The target is the chaperone protein DnaJ from Eubacteriales, possibly just one domain of it.

Target sequence: MDPYKVLGVSENASTEEIKRAYKNILNEYSRDGKPFSSRPLAEDVLNDANMAYDLLLNGGIYKEIRSYIDNNNISIAESKLNLLDLQNSAEWNYLMGFVYFKKGWFDQGIQHILKSTDLDPDNEEYLDTLDTLRKRSNEIANYYKKTNQNTPPQSGMNLCGGGGNPSGGSSGMC

Starting nanobody, numbered sequentially along the chain: DVQLQASGGGSVQAGGSLRLSCVASQNILSLKSMGWYRQVPGSQRERVALIKSHLILYAGSVEGRFTISRDNAKNSIYLQMNNLKPEDSAVYYCRARLSRAYWGQGTQVTVSS

Computed backbone of the complex, before any changes:
């Protein structure tokens, strides 16, 4: 998306102009029960405005957090995400998902990735990640079925990739 | 602006099939994504199926039963709905994304037990 176009501001808009434009959109659509057939849903307009605002205000910090995750500085990345605490941000949820994956909390990581695709259903990166997770989960399940034909397959409670426990335990889906 | 015309709804008994169609007013190759959503009165719209480039995603409740497809020559997407259940009863909307989301007017699907 083009966040400047979504908020109806110039690319040279000040932070105050961006905040004012966002506030105006919230005021117009949060009180609006207007009937329509050809108008966009208020929920869609508000979601697009929220994403545009988040990108313009927090895009720099998200880029920094991505760098920390890429460099395996997960503790710093998590601290910055928790300070933002933007549970309705698609990007925030996406990055929290990777933090959870790196910590070995795969179910929570998957839930955050899923939420990011609900908040931004057109984001190709988020959709590709969700598709990869689905394919990897299926490959793991099929592998255990073929390898352990005489034992019940373990259903996907945890995915491989970050479990640092040498003992193996019940997380042996990897 | 993108105009979307959804059709193909109707009444069927459980286990039946329906095929929904959605025609776009412009070349669907210029759209970022298209999909199907459904809404039961008093609830939020829920995503049923999404198609974006070669990526296809389904809601878990319909996976294996529903198939989304597209026909670029007809500027259309389709939703083949097999093994329909009463809980599939809803108004089905097609959605397209360009600079923003655009919605069709919806088509009613009713599945009786």
């Amino acid at each position: 998306m083009d966040p400047y176009k979504v908020l109806g501001v110039s690319e040279n808009a000040s932070t105050e102009e961006i905040k004012r434009a966002y506030k105006n959109i919230l005021n117009e659509y949060s009180r609006d029960g207007k009937p329509f057939s050809s108008r966009p849903l208020a929920e869609d307009v508000l979601n697009d405005a929220n994403m545009a605002y988040d990108l313009l205000l927090n895009g720099g910090i998200y880029k920094e957090i991505r760098s920390y995750i890429d460099n395996n500085n997960i503790s710093i990345a998590e601290s910055k995400l928790n300070l933002l605490d933007l549970q309705n941000s698609a990007e925030w949820n996406y990055l929290m998902g990777f933090v959870y994956f790196k910590k070995g909390w795969f179910d929570q990581g998957i839930q955050h990735i899923l939420k990011s695709t609900d908040l931004d259903p057109d984001n190709e990166e988020y959709l590709d990640t969700l598709d990869t997770l689905r394919k990897r989960s299926n490959e793991i399940a099929n592998y255990y079925k073929k390898t352990n034909q005489n034992t019940p397959p373990q259903s996907g409670m945890n995915l491989c990739g970050g479990g640092g426990n040498p003992s193996g335990g019940s997380s042996g889906m990897c | 602006d993108v105009q979307l015309q959804a059709s193909g709804g109707g009444s069927v008994q459980a286990g039946g099939s329906l095929r929904l169609s959605c025609v776009a007013s412009q070349n669907i190759l210029s759209l970022k994504s298209m999909g199907w959503y459904r809404q039961v009165p008093g609830s939020q719209r829920e995503r049923v199926a999404l198609i974006k480039s070669h990526l296809i995603l389904y809601a878990g409740s319909v996976e294996g039963r529903f198939t989304i497809s597209r026909d670029n020559a007809k500027n259309s997407i389709y939703l083949q709905m097999n093994n329909l259940k009463p809980e599939d009863s809803a108004v089905y909307y097609c959605r397209a994304r360009l600079s923003r989301a655009y919605w069709g007017q919806g088509t009613q699907v009713t599945v009786s037990s």

All structures and binding effects here were computed, not measured.

Trial 1 made the swap A101S in the binder's CDR3, where alanine rested against the target's D44. The prediction was a large loss of binding relative to the starting design. The variant had no reliable pose, so its contacts could not be read. Serine adds only a hydroxyl, and that polar group may have been hard to accommodate in a close contact.

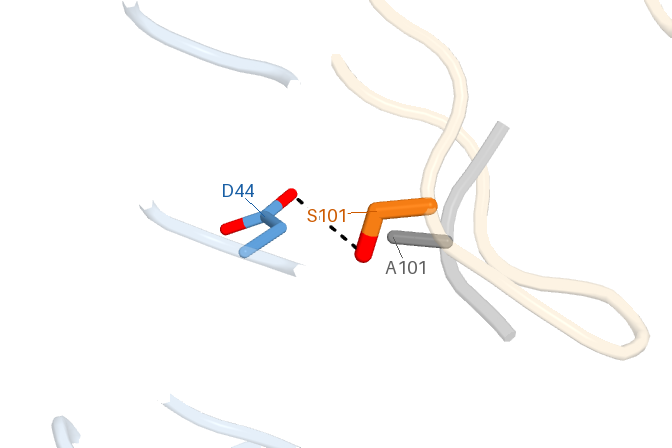
A101S beside the target's D44, with the old side chain in gray, the new one in orange and target residues in blue. The close-ups each come from a single predicted structure, whose polar contacts are dashed; only those that persist from model to model count as bonds in the text.

Trial 2 tested K32L in CDR1, at a lysine with no consistent target contact. This variant lost much of its predicted affinity and did not settle into a convincing pose. The contacts did not explain why, although losing a positive charge near an acidic target surface could have contributed.

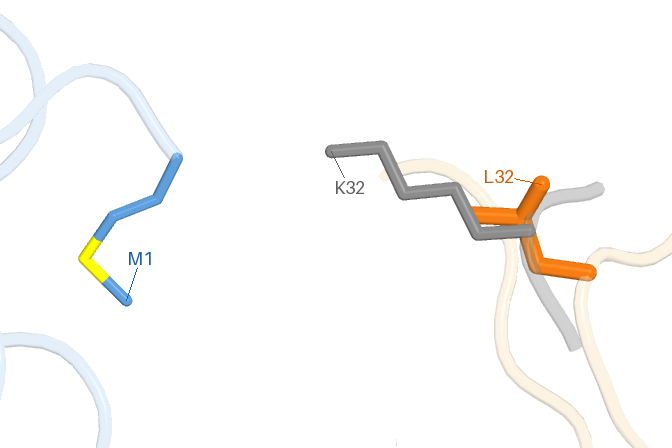
K32L, shown with the target's M1.

Trial 3 modelled L57I in CDR2, where leucine lay against the target's L127 and L130. The swap appeared to enhance predicted binding, and this became the working design. The pose shifted, and I57 touched only L130. Binder R47 added packing against the target's D118, while binder Y58 lost its backbone hydrogen bond to R134 and binder R97 its salt bridge to D48. Isoleucine is just as hydrophobic but branches closer to the backbone, so the benefit may have come from how the nanobody sat as a whole.

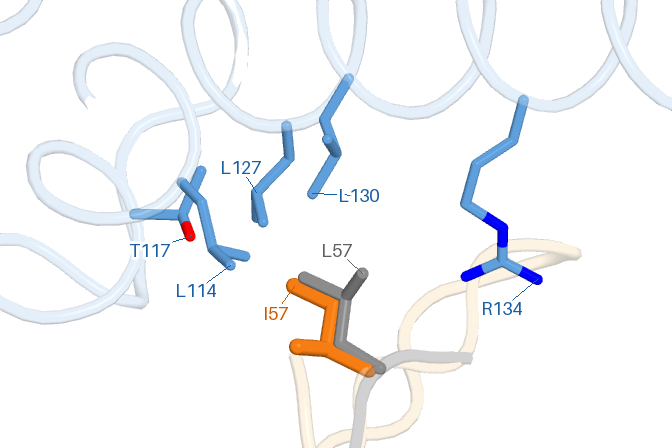
L57I with the target's L114, T117, L127, L130 and R134, the old binder overlaid on the new pose.

Trial 4 combined H54K in CDR2 with R97F in CDR3. H54 had no lasting contact, while R97 packed against the target's D122 and formed a salt bridge with it. The pair was predicted to bind more readily than the working design, and both swaps were carried forward. K54 also stayed clear of the target, and F97 kept the packing on D122 without the charge pair. Binder R45 gained packing on E43, and binder K52 lost a salt bridge to E124. Position 97 apparently did not need a charge, but neither swap could be credited alone.

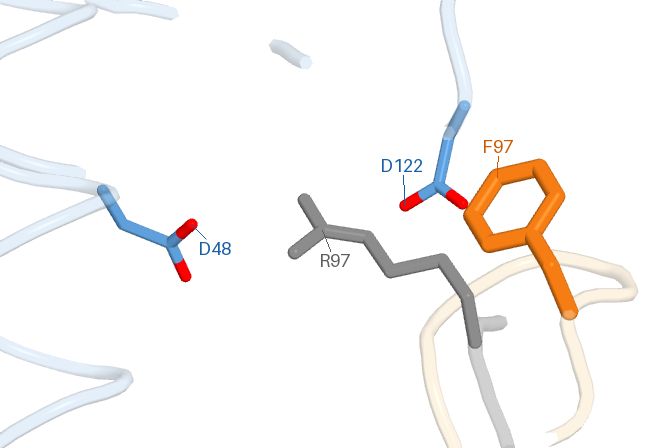
R97F with the target's D48 and D122.

Trial 5 paired R95T with F97L, changing two CDR3 residues that met the target's D122, R95 through a salt bridge and F97 through packing. Computed binding fell far below that of the working design, and no dependable pose emerged. Threonine cannot replace arginine's reach or charge, and leucine lacks the flat ring, so either change could have undermined this contact.

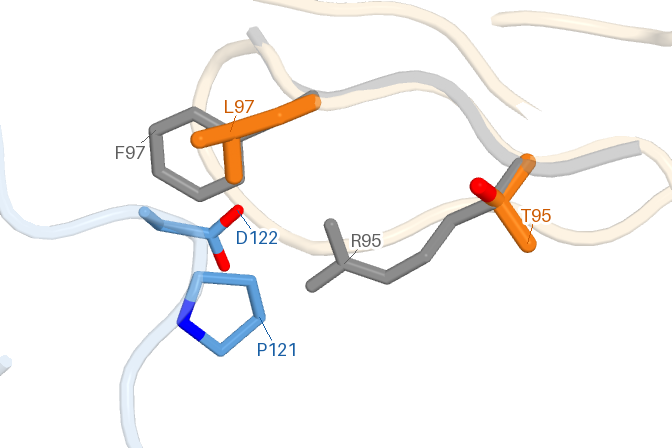
R95T and F97L near the target's P121 and D122, the variant overlaid on the earlier pose.

Trial 6 made L55Y in CDR2, where leucine sat against the target's L127 and D131. Predicted affinity dropped sharply, and the binder's placement was uncertain. A plausible reading was that a long, rigid ring fitted this stretch of target helix less well than a compact aliphatic side chain.

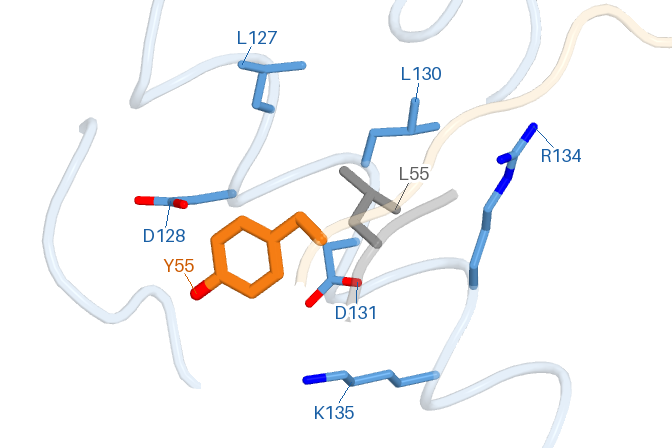
L55Y with the target's L127, D128, L130, D131, R134 and K135.

Trial 7 modelled Y58A together with F97W. Y58 in CDR2 no longer had a stable contact, and F97 packed on the target's D122. Predicted binding came out about the same, so the working design was retained. In a shifted pose, A58 made a backbone-to-backbone hydrogen bond with the target's G161, and W97 still lay on D122. Both swaps may have been harmless, or their effects may have cancelled.

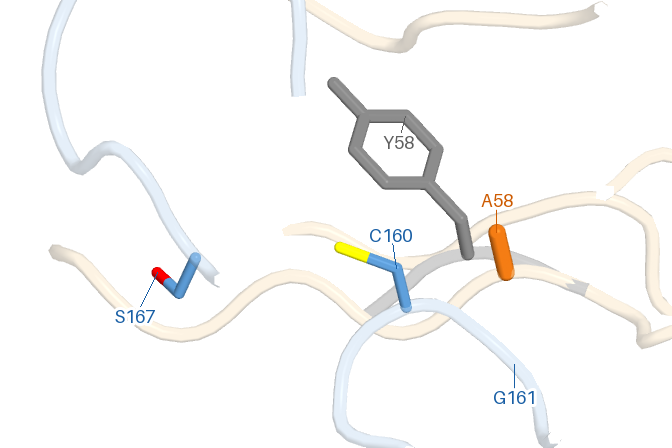
Y58A with the target's C160, G161 and S167.

Trial 8 joined K32H to L55F. Binder K32 now grazed the target's E124, and binder L55 rested on L127 and D131. The variant was expected to bind far less readily, and it lacked a trustworthy pose. The blame could not be divided, but the result was consistent with the earlier losses from removing K32 and from putting a ring at 55.

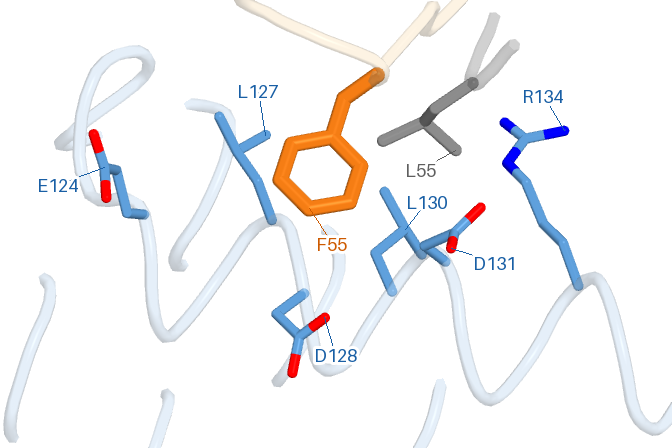
L55F with the target's E124, L127, D128, L130, D131 and R134.

Trial 9 combined K54Q, at a binder position without a regular contact, with F97W at the ring touching the target's D122. The result was a predicted loss relative to the working design. Q54 just brushed the target's R134, and W97 again packed on D122, so the contacts offered no clear explanation. The lost positive charge might have mattered, but tryptophan was never tested alone and could not be cleared.

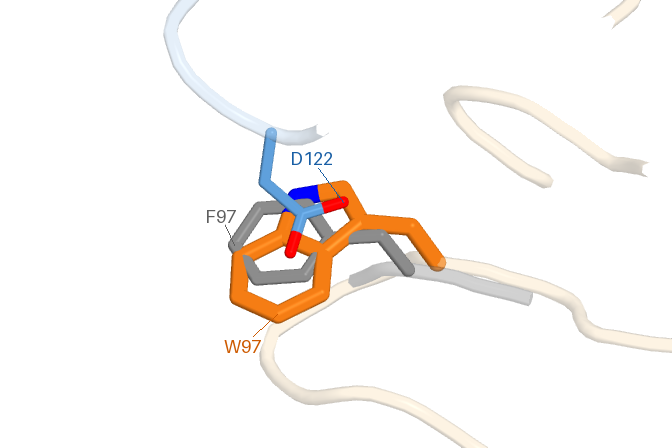
F97W beside the target's D122.

Trial 10 made K32E and S33K in CDR1, whose old side chains lightly touched the target's E124 and D122, respectively. The variant lost a great deal of predicted affinity. The pose moved, leaving E32 without a steady partner, while K33 formed salt bridges to D122 and E124 and a hydrogen bond to the P121 backbone. Binder K52 also paired with E124, and binder F97 reached P121. However, R95 lost its salt bridge to D122, R45 its backbone hydrogen bond to E43, and K52 its packing on L127. The new lysine may have displaced a more valuable partner of D122, and glutamate at 32 may have been repelled by the acidic patch.

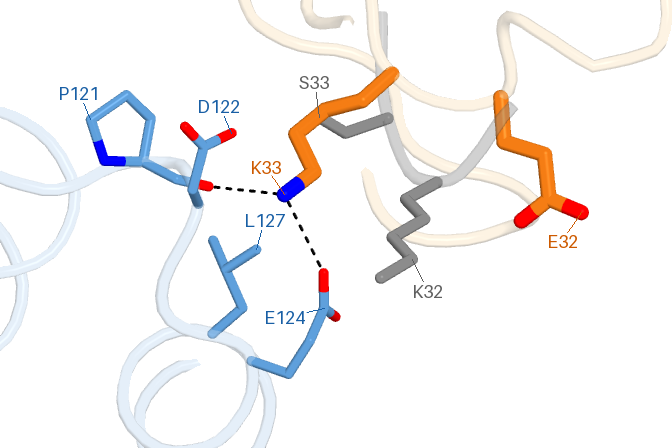
K32E and S33K with the target's P121, D122, E124 and L127.

Trial 11 modelled R95Y alone, replacing the arginine that was salt-bridged to the target's D122. It appeared to impair predicted binding severely, and no credible pose was found. Together with trials 5 and 10, this suggested that the R95–D122 pair was an anchor that neither a small nor an aromatic neutral residue could replace.

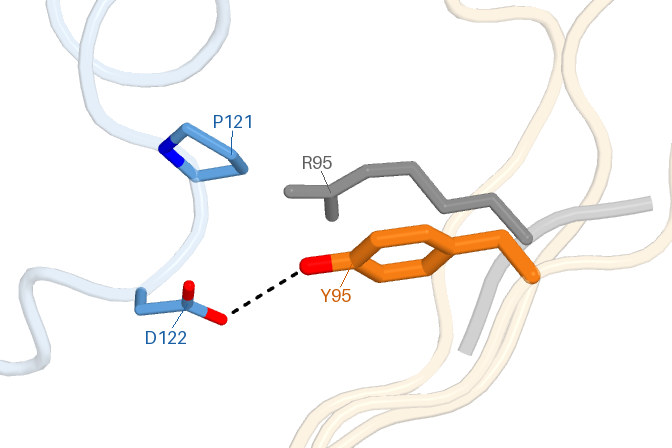
R95Y with the target's P121 and D122.

Trial 12 paired L50N with L55Y in CDR2. L50 made only glancing contact with the target's P121 and L127, while L55 packed on L127 and D131. The variant was predicted to associate much less readily than the working design. In an altered pose, N50 hydrogen-bonded to the P121 backbone, and Y55 kept the leucine's contacts while adding packing and a hydrogen bond to D128. Binder S33 bonded to D122 and binder I57 touched L127, but framework R45 lost its packing and backbone hydrogen bond with E43. The local gains may have come at the expense of the other side of the interface, and asparagine did not rescue Y55.

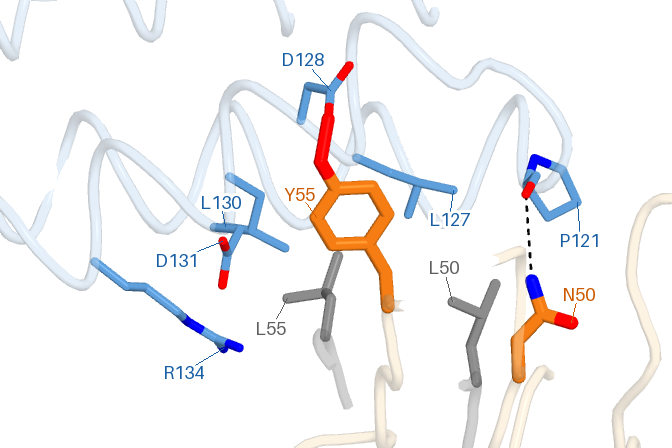
L50N and L55Y with the target's P121, L127, D128, L130, D131 and R134.

Trial 13 tested L55P at the same leucine, still lying on the target's L127 and D131. The outcome was a large predicted loss, with no well-defined pose. Proline is shorter and constrains the backbone, so it may have distorted CDR2 as well as removing packing. With the aromatic results, this pointed to a need for leucine's particular size and shape.

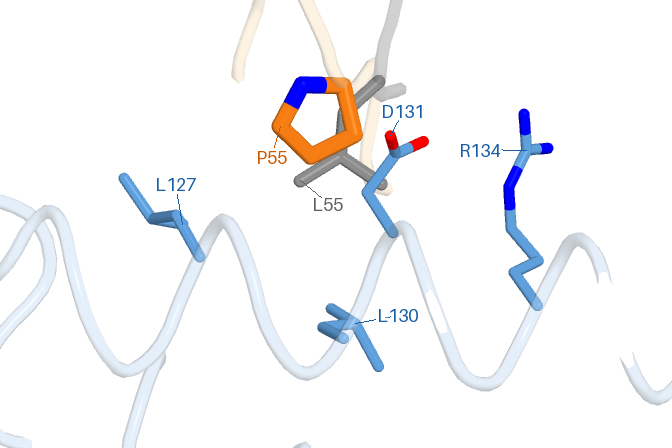
L55P with the target's L127, L130, D131 and R134.

Trial 14 made the conservative swap K32R, at the lysine that skimmed the target's E124. The variant lost predicted affinity, though less drastically than the others changed at this position. R32 formed a salt bridge with E124, as did binder K52, so the contacts did not account for the decline. Keeping the positive charge may have limited the damage, but charge alone did not seem sufficient.

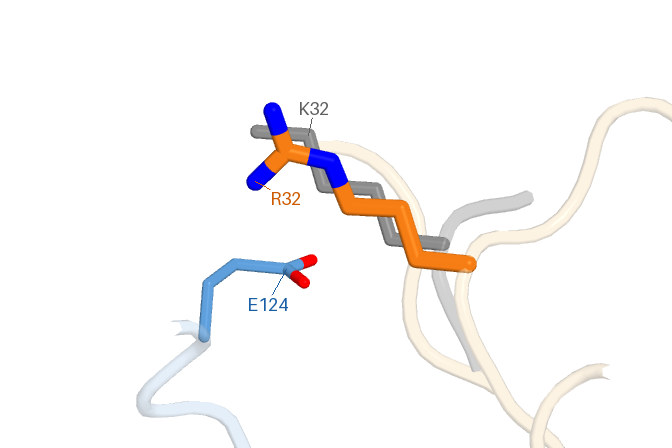
K32R beside the target's E124.

Trial 15 modelled K52Y in CDR2, where lysine packed against the target's L127. Predicted binding improved, and the swap was kept. The pose shifted, with Y52 lying on both L127 and D128 and hydrogen-bonding to D128, while binder K32 gained packing on E124. Tyrosine probably suited this spot because its ring could cover the leucine while its hydroxyl met the neighbouring carboxylate.

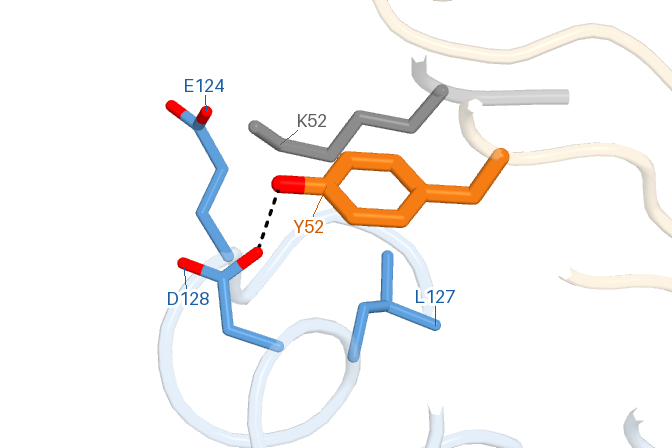
K52Y with the target's E124, L127 and D128.

That variant was the best overall. It carried K52Y, H54K, L57I and R97F, had a confidently modelled interface, and was predicted to bind far better than the start.

Final sequence: DVQLQASGGGSVQAGGSLRLSCVASQNILSLKSMGWYRQVPGSQRERVALIYSKLIIYAGSVEGRFTISRDNAKNSIYLQMNNLKPEDSAVYYCRAFLSRAYWGQGTQVTVSS

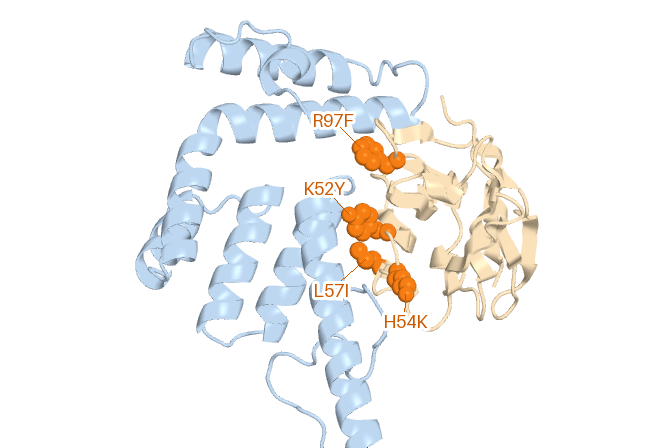
The final complex, with the target in pale blue, the binder in pale orange and the side chains that differ from the start as orange spheres.

For this target, the predictions favored positive charges at specific acidic residues. The best-supported was binder R95 against D122, with F97 packed alongside. At binder position 32, lysine fared best and ended up salt-bridged to E124. The framework also carried part of the final interface: R47 held the target's T117 and D118, while Q39, R45, Y93 and W103 together engaged P40, E43 and D44. Those framework residues were never swapped, so their importance was inferred from contacts alone.

On the target's more hydrophobic patch, the predictions favored carefully sized CDR2 side chains: tyrosine at 52 for L127 and D128, leucine at 55 for L127, L130, D131 and R134, and isoleucine at 57, which finished against L114. They argued against aromatics or proline at 55, neutral replacements for R95, serine at 101 and the tested substitutions of K32. Extra salt bridges and hydrogen bonds did not guarantee better predicted binding, especially when the pose moved and existing contacts to D122 or E43 were lost.